# A minibinder against an RNA polymerase Rpb4/RPC9 core domain

A tyrosine stood on one helix of the target, a turn away from a phenylalanine, with a ring suited to packing and a hydroxyl suited to hydrogen bonding. The target was the RNA polymerase Rpb4/RPC9 core domain-containing protein of Vitrella brassicaformis, or possibly one domain of it, and the binder was a helical minibinder of 92 residues. All structures and outcomes described here were computed, and none was measured.

Target sequence: MAANKKESDEDQATILTLGEVVAVYSLEGNQAKIKAPAAKQALEYAKEFATIRNQHTMNDMRVHKFQHGEWLNGQLKGHEFASLVDLLPTDVEQAKALLPTLKRFSDDELSPVLEDLQTYAQEGGGQVEQ

Starting binder: SSRLLARLRAAVRYAASSSGGRRVVRVLRQAPPPLADVLEADDPDDAVLASVVFRPLEEIARVVEENDDEDAVERILENPRVRGRLRRAAES

Co-folded model of the target and the binder:
């Protein structure tokens, strides 16, 4: 059991969206870890540009659309998922320009993904109002 | 202008050259992250966080640095999230 999965020497780490980075560093214990000026600037950048910050929306998208493969029959790569969420391209031409690896998909395959993503952004992209 | 473009490329290269960002990616690779697991990640540090945050800017910079497709550059500049990131990166 423990050795059934091939160990990878390659970068297979989960690539986070900006909204997920903000969520990680909103935890009380993690806020104290932000000390260096560059890290503070980076977190401010993430807060400014995160597109989808609602935690339930983020989890639904990551688990069902990406991990369980509802988008593109599970063929989407982690860096493609994160960049699509972080950049929210408005059409397939923008998406393929920003992420050339998406050219392996047809426009008809990608268009519904971009529409779905825009819906997520409308539902979960607002700032948390107090 | 070509000076703005050079500044943007320099800012992107500085942000993307941090060795720390690769470490956050490796720390998080061990589990598929339901959001709860992401929120409880063991040990993110400041330099690693900075590198993850600038990933989309590196992708924008690649399009801009490849001079042979001006239509692609104009197309991505229609995206306000691309423009905002470029404006922020060009800030001095």
């Amino acid at each position: 059991m423990a050795a059934n999965k091939k160990e990878s020497d390659e970068d297979q780490a989960t690539i986070l969206t900006l909204g997920e980075v903000v969520a990680v560093y909103s935890l009380e214990g993690n806020q104290a870890k932000i000390k260096a000026p560059a890290a503070k600037q980076a977190l401010e950048y993430a807060k400014e540009f995160a597109t989808i910050r609602n935690q339930h929306t983020m989890n639904d998208m990551r688990v069902h659309k990406f991990q369980h493969g509802e988008w593109l029959n599970g063929q989407l790569k982690g860096h493609e998922f994160a960049s699509l969420v972080d950049l929210l391209p408005t059409d397939v031409e923008q998406a393929k320009a920003l992420l050339p690896t998406l050219k392996r998909f047809s426009d008809d395959e990608l268009s519904p993904v971009l529409e779905d993503l825009q819906t997520y952004a409308q539902e979960g992209g607002g700032q948390v109002e107090q | 202008s070509s000076r703005l473009l050079a500044r943007l490329r320099a800012a992107v290269r500085y942000a993307a050259s941090s060795s720390g960002g690769r470490r956050v990616v490796r720390v998080l690779r061990q589990a598929p992250p339901p959001l709860a697991d992401v929120l409880e990640a063991d040990d993110p540090d400041d330099a690693v966080l900075a590198s993850v945050v600038f990933r989309p800017l590196e992708e924008i910079a690649r399009v801009v640095e490849e001079n042979d497709d001006e239509d692609a550059v104009e197309r991505i500049l229609e995206n306000p999230r691309v423009r905002g990131r470029l404006r922020r990166a060009a800030e001095s």

The starting binder had no reliably predicted position on the target. Each trial mutated the best design so far and was compared with it.

## The binder's middle helices

Per the model, binding after R26Y+L39H moved neither up nor down. The mutations put a tyrosine in the binder's second helix and a histidine in its third. The binder's placement was uncertain before and after, so no contacts could be assigned.

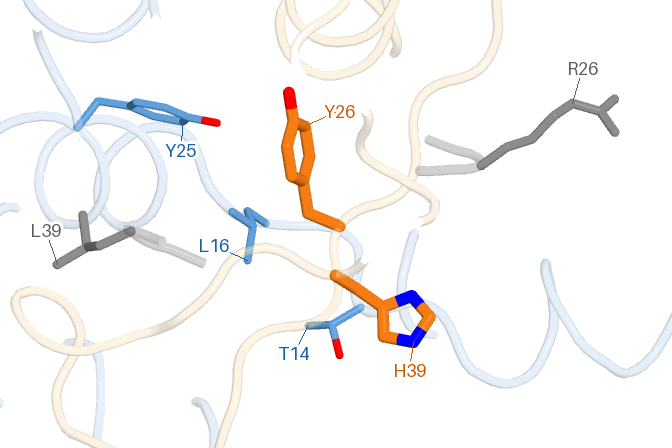
R26Y+L39H near the target's Thr14, Leu16 and Tyr25, with the old binder laid onto the new pose, old side chains in gray, new ones in orange and target residues in blue. In every panel, a dashed line is a polar contact in that particular model; the text counts only contacts that most of the models share.

The second trial made L49V, and predicted affinity was neither raised nor lowered. A shorter, branched side chain in the fourth helix left the binding mode unresolved.

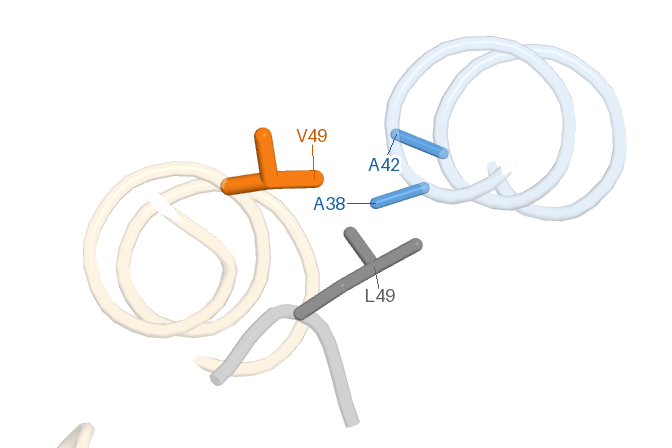
L49V near the target's Ala38 and Ala42, with the old binder laid onto the new pose.

For V25A, no effect on affinity was expected. Trimming this valine in the second helix again produced no dependable arrangement of the two proteins.

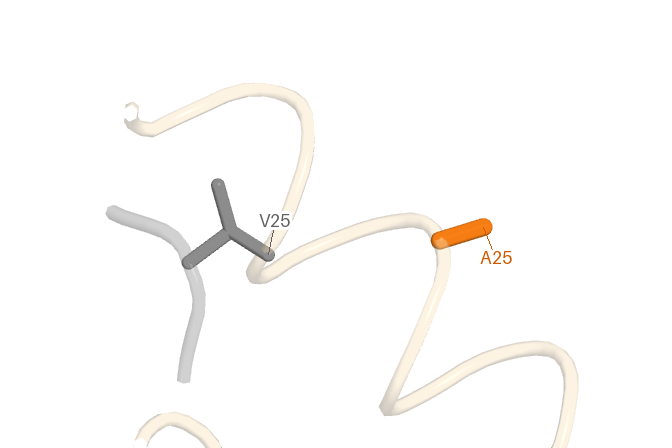
V25A, with the old binder laid onto the new pose and no target residue near enough to draw.

Per the model, R62I probably did not alter affinity. It exchanged a positive charge in the fourth helix for a hydrophobic group, but the pose remained in doubt and the starting sequence was retained.

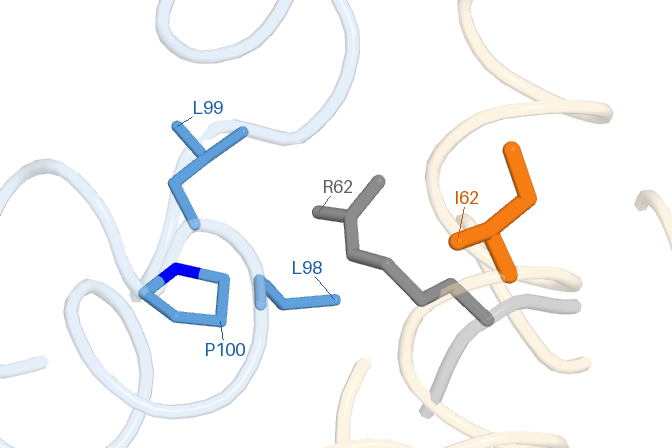
R62I beside the target's Leu98, Leu99 and Pro100.

## From the aromatic patch to the target's Leu98

With R85H introduced, predicted affinity rose sharply. The binder now took a defined position, in which His85 of its sixth helix hydrogen-bonded to the target's Tyr45 and packed against both Tyr45 and Phe49. A compact ring with polar nitrogens can meet an aromatic face and a hydroxyl together, which plausibly suited this patch better than a long, flexible arginine. This became the best design so far.

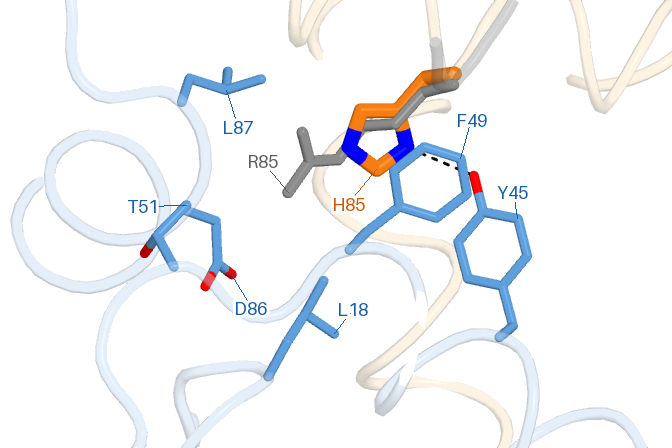
R85H among the target's Leu18, Tyr45, Phe49, Thr51, Asp86 and Leu87.

In silico, D42N+I76G lowered affinity. Binder position 42, in the third helix, had no lasting target contact in either form. Ile76, in the fifth, had rested against the target's Ala97 and Leu98, whereas glycine only grazed these and Gln94. The pose shifted, and the binder's Asn79 came against Leu98. Lost hydrophobic packing and glycine's tendency to loosen helices were likely causes, though neither mutation was tested alone. The pair was dropped.

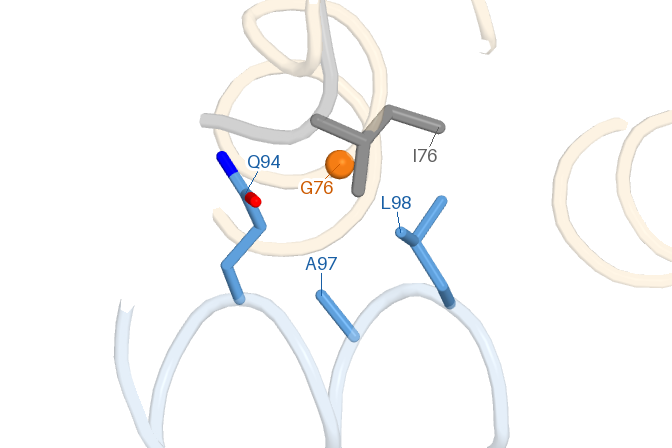
I76G beside the target's Gln94, Ala97 and Leu98.

Modelled binding after R75S+H85L moved steeply downward. In the fifth helix, Ser75 gave up arginine's packing on the target's Glu93 and Gln94, kept the backbone hydrogen bond to Gln94 and added another to that residue. Leu85 still met the target's Phe49 but lost both packing and hydrogen bonding with Tyr45.

As the binder shifted, its Asn79 bonded to the backbone of the target's Leu88, while its Arg55 let go of Ala82, Ser83 and Asp86. The result suggested that hydrophobic bulk could not replace histidine, although the serine may have shared responsibility. Neither was kept.

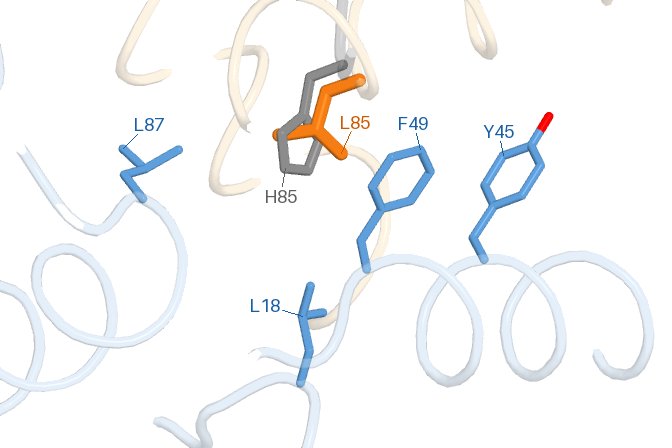
H85L among the target's Leu18, Tyr45, Phe49 and Leu87.

The next trial made R29F+R55F, and predicted affinity was greatly lowered. Phe29, in the second helix, brushed the target's Leu16, where arginine had made no stable contact. In the fourth helix, Arg55 had packed on the target's Ile15 and Ala82, hydrogen-bonded to Ser83 and formed a salt bridge with Asp86. Phenylalanine merely skimmed Ser83.

The pose moved, and the binder's Val53 left the target's Ala42 and Tyr45. An uncharged ring facing a hydroxyl and a carboxylate was the likelier cause of the loss, and the pair was discarded.

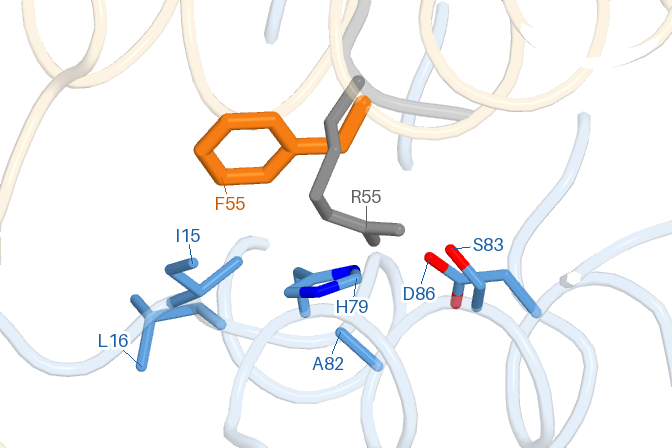
R55F among the target's Ile15, Leu16, His79, Ala82, Ser83 and Asp86.

The computed effect of I60V+R88H on affinity was strongly detrimental. Ile60, in the fourth helix, had lightly touched the target's Leu87 and Leu98, and valine reached only Leu98. In the sixth helix, His88 preserved arginine's packing on the target's Tyr45 and Phe49 but lost its salt bridge with Glu48. Being shorter and mostly neutral, histidine was probably a poor partner for that glutamate, though the smaller valine may also have mattered. The design with R85H alone remained the best so far.

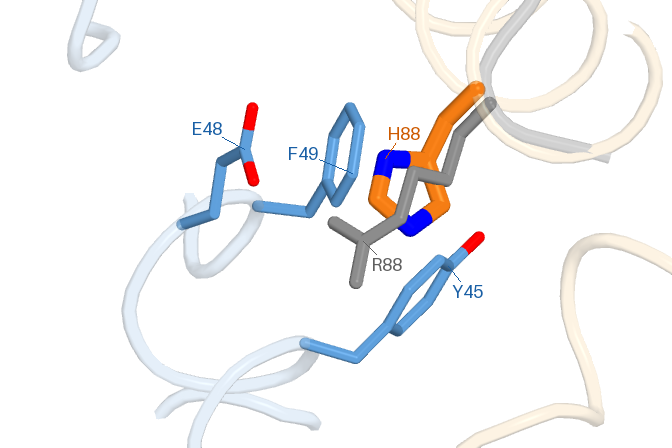
R88H beside the target's Tyr45, Glu48 and Phe49.

## The surface around the target's Val21 and Ala42

Per the model, D45H+V52A probably boosted affinity. Both lay in the binder's fourth helix. Asp45 had found no consistent partner, whereas His45 hydrogen-bonded to the target's Tyr25 and packed on Tyr25 and Lys33. Val52 had grazed the target's Leu16, Leu18 and Val21, while alanine settled against Val21.

The pose shifted, bringing the binder's Val38 onto the target's Ala38 and its Leu49 onto Val21 and Ile34, while its Asn79 stopped packing on Gln94. The histidine may have supplied an anchor and the alanine room for a closer approach, but their shares could not be separated. Both were carried forward.

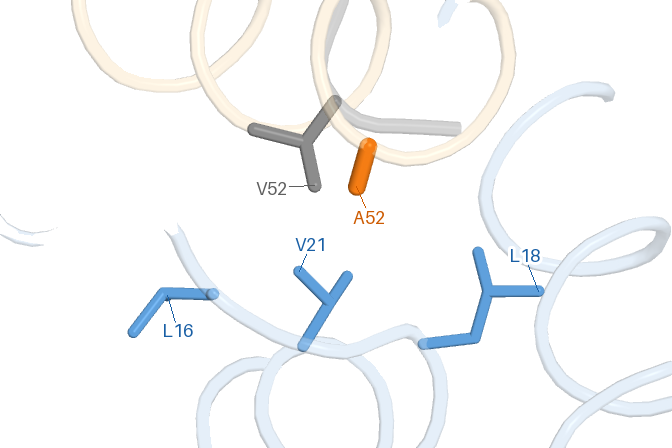
V52A beside the target's Leu16, Leu18 and Val21.

With L49V+R81V introduced, predicted affinity rose. The binder's Val49 kept leucine's contacts with the target's Val21, Ile34, Ala42 and Leu43, and exchanged Ala39 for Tyr25. Val81, in the sixth helix, packed on the target's Thr51, Leu87 and Leu88 just as arginine had. The binder's Val38 lost its contact with Ala38.

Such similar contacts did not explain the gain, although removing a charge from largely nonpolar surroundings may have helped. The earlier L49V trial, lacking a defined pose, could not apportion the credit. This pair joined the best design so far.

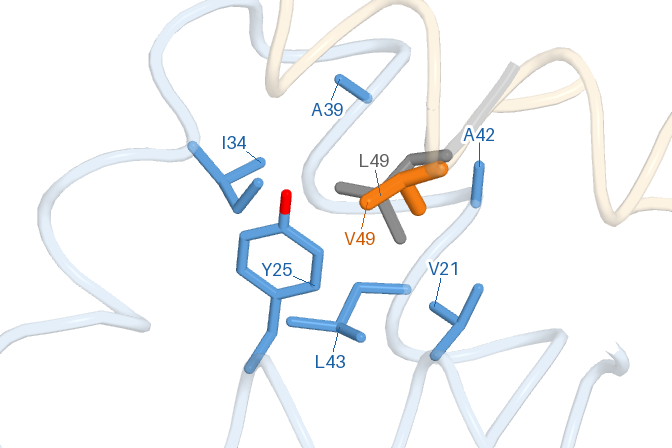
L49V among the target's Val21, Tyr25, Ile34, Ala39, Ala42 and Leu43.

In silico, P44R+A50I left affinity unchanged. Position 44 of the binder's fourth helix made no persistent target contact as proline or arginine. Along the same helix, Ile50 packed on the target's Ala38 and Ala39, where alanine had only brushed Ala42. There was apparently room for a larger side chain but no net reward, and the pair was not adopted.

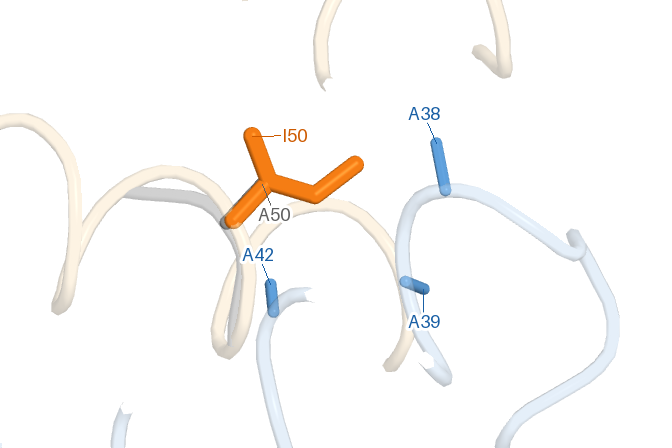
A50I beside the target's Ala38, Ala39 and Ala42.

## Around the target's Glu93, Ser83 and Tyr45

Per the model, binding after R75A+A89L moved neither up nor down. The binder's Arg75 had by then formed salt bridges with the target's Asp91 and Glu93. Alanine lost these and the packing on Gln94, but kept packing on Glu93 and the backbone hydrogen bond to Gln94. Leu89, in the sixth helix, newly grazed the target's Tyr45, and in the shifted pose the binder's Asn79 packed on Gln94.

The salt bridges seemed dispensable, or else were compensated. This hinted that H85L had been the costlier half of R75S+H85L, albeit in a different background. Neither new mutation was kept.

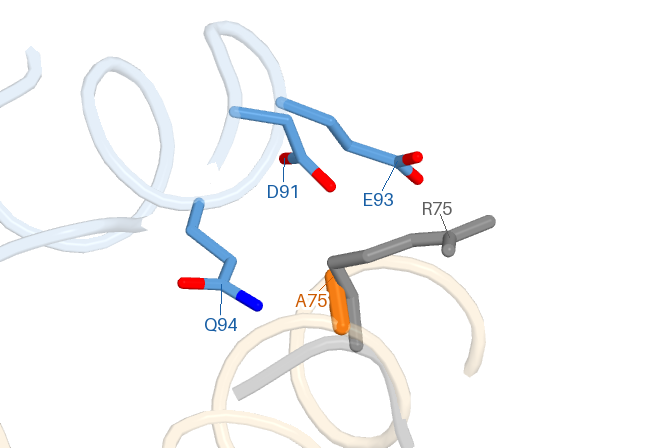
R75A beside the target's Asp91, Glu93 and Gln94.

Another trial made E59R, which neither raised nor lowered predicted affinity. In the fourth helix, arginine lost glutamate's hydrogen bond to the target's Ser83, kept its packing on Leu99 and added Leu87. The binder's Val38 regained Ala38, but its Arg55 lost hydrogen bonds to Ser83 and the Leu16 backbone, along with packing on Ala82. Gains and losses may have cancelled, and Arg55 still paired with Asp86. Glutamate stayed.

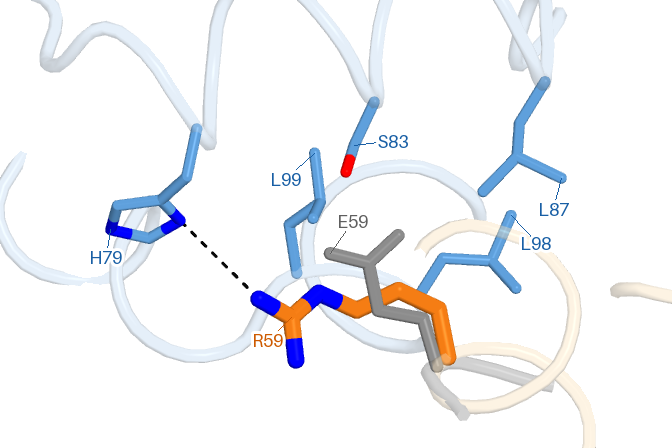
E59R among the target's His79, Ser83, Leu87, Leu98 and Leu99.

From L57Q, no effect on affinity was expected. Leucine in the fourth helix had only skimmed the target's Tyr45, while glutamine packed on it and formed a hydrogen bond. That bond may simply have repaid the cost of taking an amide out of water. Leucine was retained.

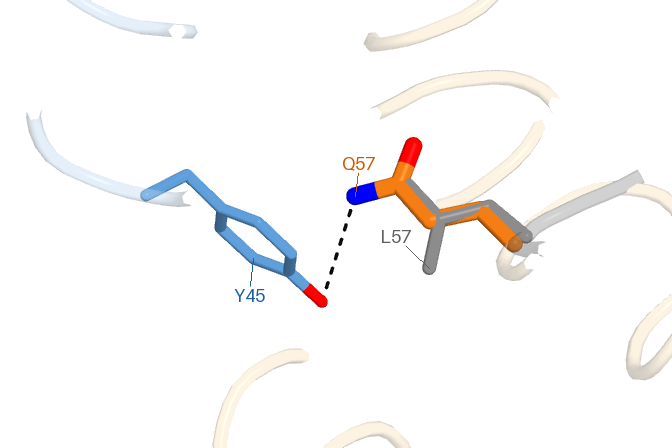
L57Q beside the target's Tyr45.

Per the model, D43Q+E59R probably did not alter affinity. In a binder loop, Asp43 had lightly touched the target's Lys33 and Lys35, and glutamine touched only Lys35. Arg59 again traded Ser83 for Leu87, with the same losses at the binder's Arg55. Since E59R alone had been neutral, the loop's negative charge appeared to matter little. The pair was set aside.

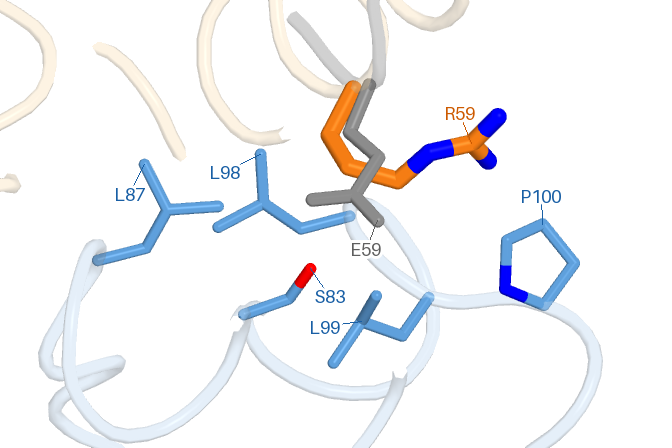
E59R among the target's Ser83, Leu87, Leu98, Leu99 and Pro100.

## The target's Leu16 and the binder's early helices

With V48I introduced, predicted affinity held steady. Both side chains, in the fourth helix, made only glancing contact with the target's Leu16, Val21 and Tyr25. The extra carbon apparently filled no useful space, and valine stayed.

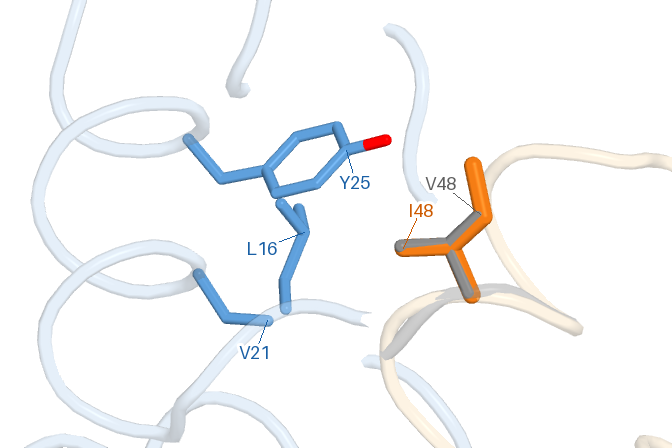
V48I beside the target's Leu16, Val21 and Tyr25.

In silico, A36V+V48I made no difference to affinity. Position 36, in the binder's third helix, had no regular target contact before or after. Ile48 this time packed on the target's Leu16 and no longer grazed Val21 or Tyr25, a trade with no evident value. The pair was not retained.

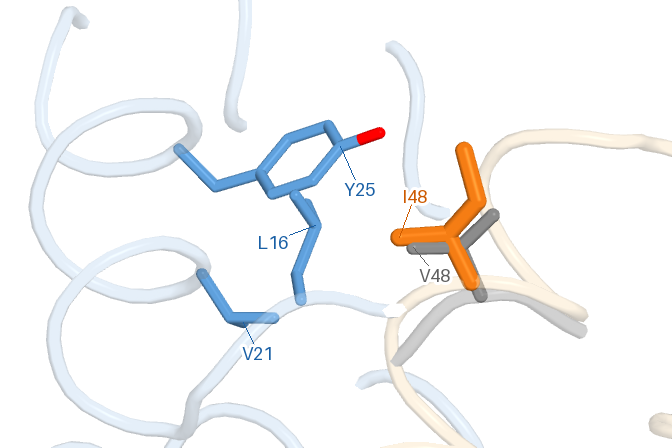
V48I, made together with A36V, beside the target's Leu16, Val21 and Tyr25.

Modelled binding after S2A moved neither up nor down. Neither residue, in the first helix, engaged the target steadily. The binder's Val38 gained packing on the target's Ala38 and Ala39 without apparent benefit, and serine was kept.

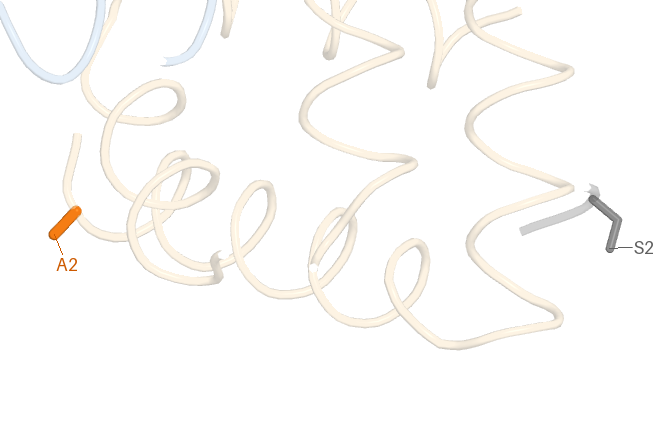
S2A, with the old binder laid onto the new pose and no target residue near enough to draw.

## What the target wanted

The best design overall carried D45H+L49V+V52A+R81V+R85H. It had a confidently modelled interface and was predicted to bind far better than the start.

Final binder: SSRLLARLRAAVRYAASSSGGRRVVRVLRQAPPPLADVLEADDPHDAVVASAVFRPLEEIARVVEENDDEDAVERILENPVVRGHLRRAAES

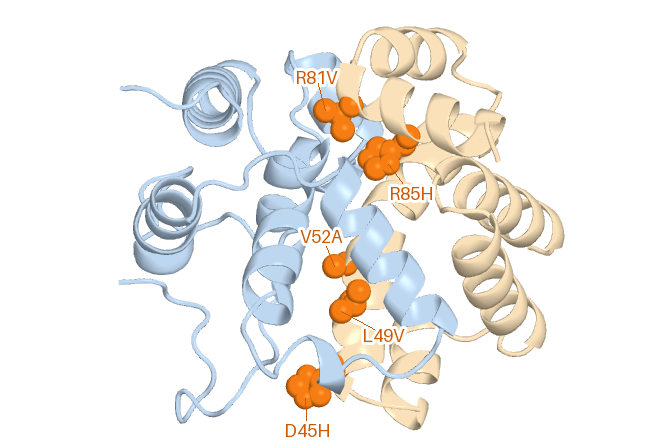
The whole final complex, with the target in pale blue, the binder in pale orange and side chains that differ from the start as orange spheres.

The predictions favored histidine at binder position 85, against the target's Tyr45 and Phe49, the only mutation shown to help on its own. With less certainty, because the evidence came from pairs, they favored another histidine at 45 facing the target's Tyr25, and arginines at 55 and 88 reaching its Asp86 and Glu48.

Between these polar anchors they favored compact nonpolar side chains: the binder's Val49 and Ala52 by the target's Val21, Val53 on Ala42 and Tyr45, Ile60 and Val81 on Leu87, and Ile76 on Leu98. The binder's Asp46 and Arg62 also hydrogen-bonded to the target's backbone, though their worth in this pose went untested.

The predictions argued against designs that removed the ring at binder position 85, the charge at 55 or 88, or the side chain at 76. Added bulk at 48 or 50, a new hydrogen bond at 57 and charge reversal at 59 brought no computed gain. What they favored was a ring for each of the target's two tyrosines, positive partners for Asp86 and Glu48, and close nonpolar packing in between.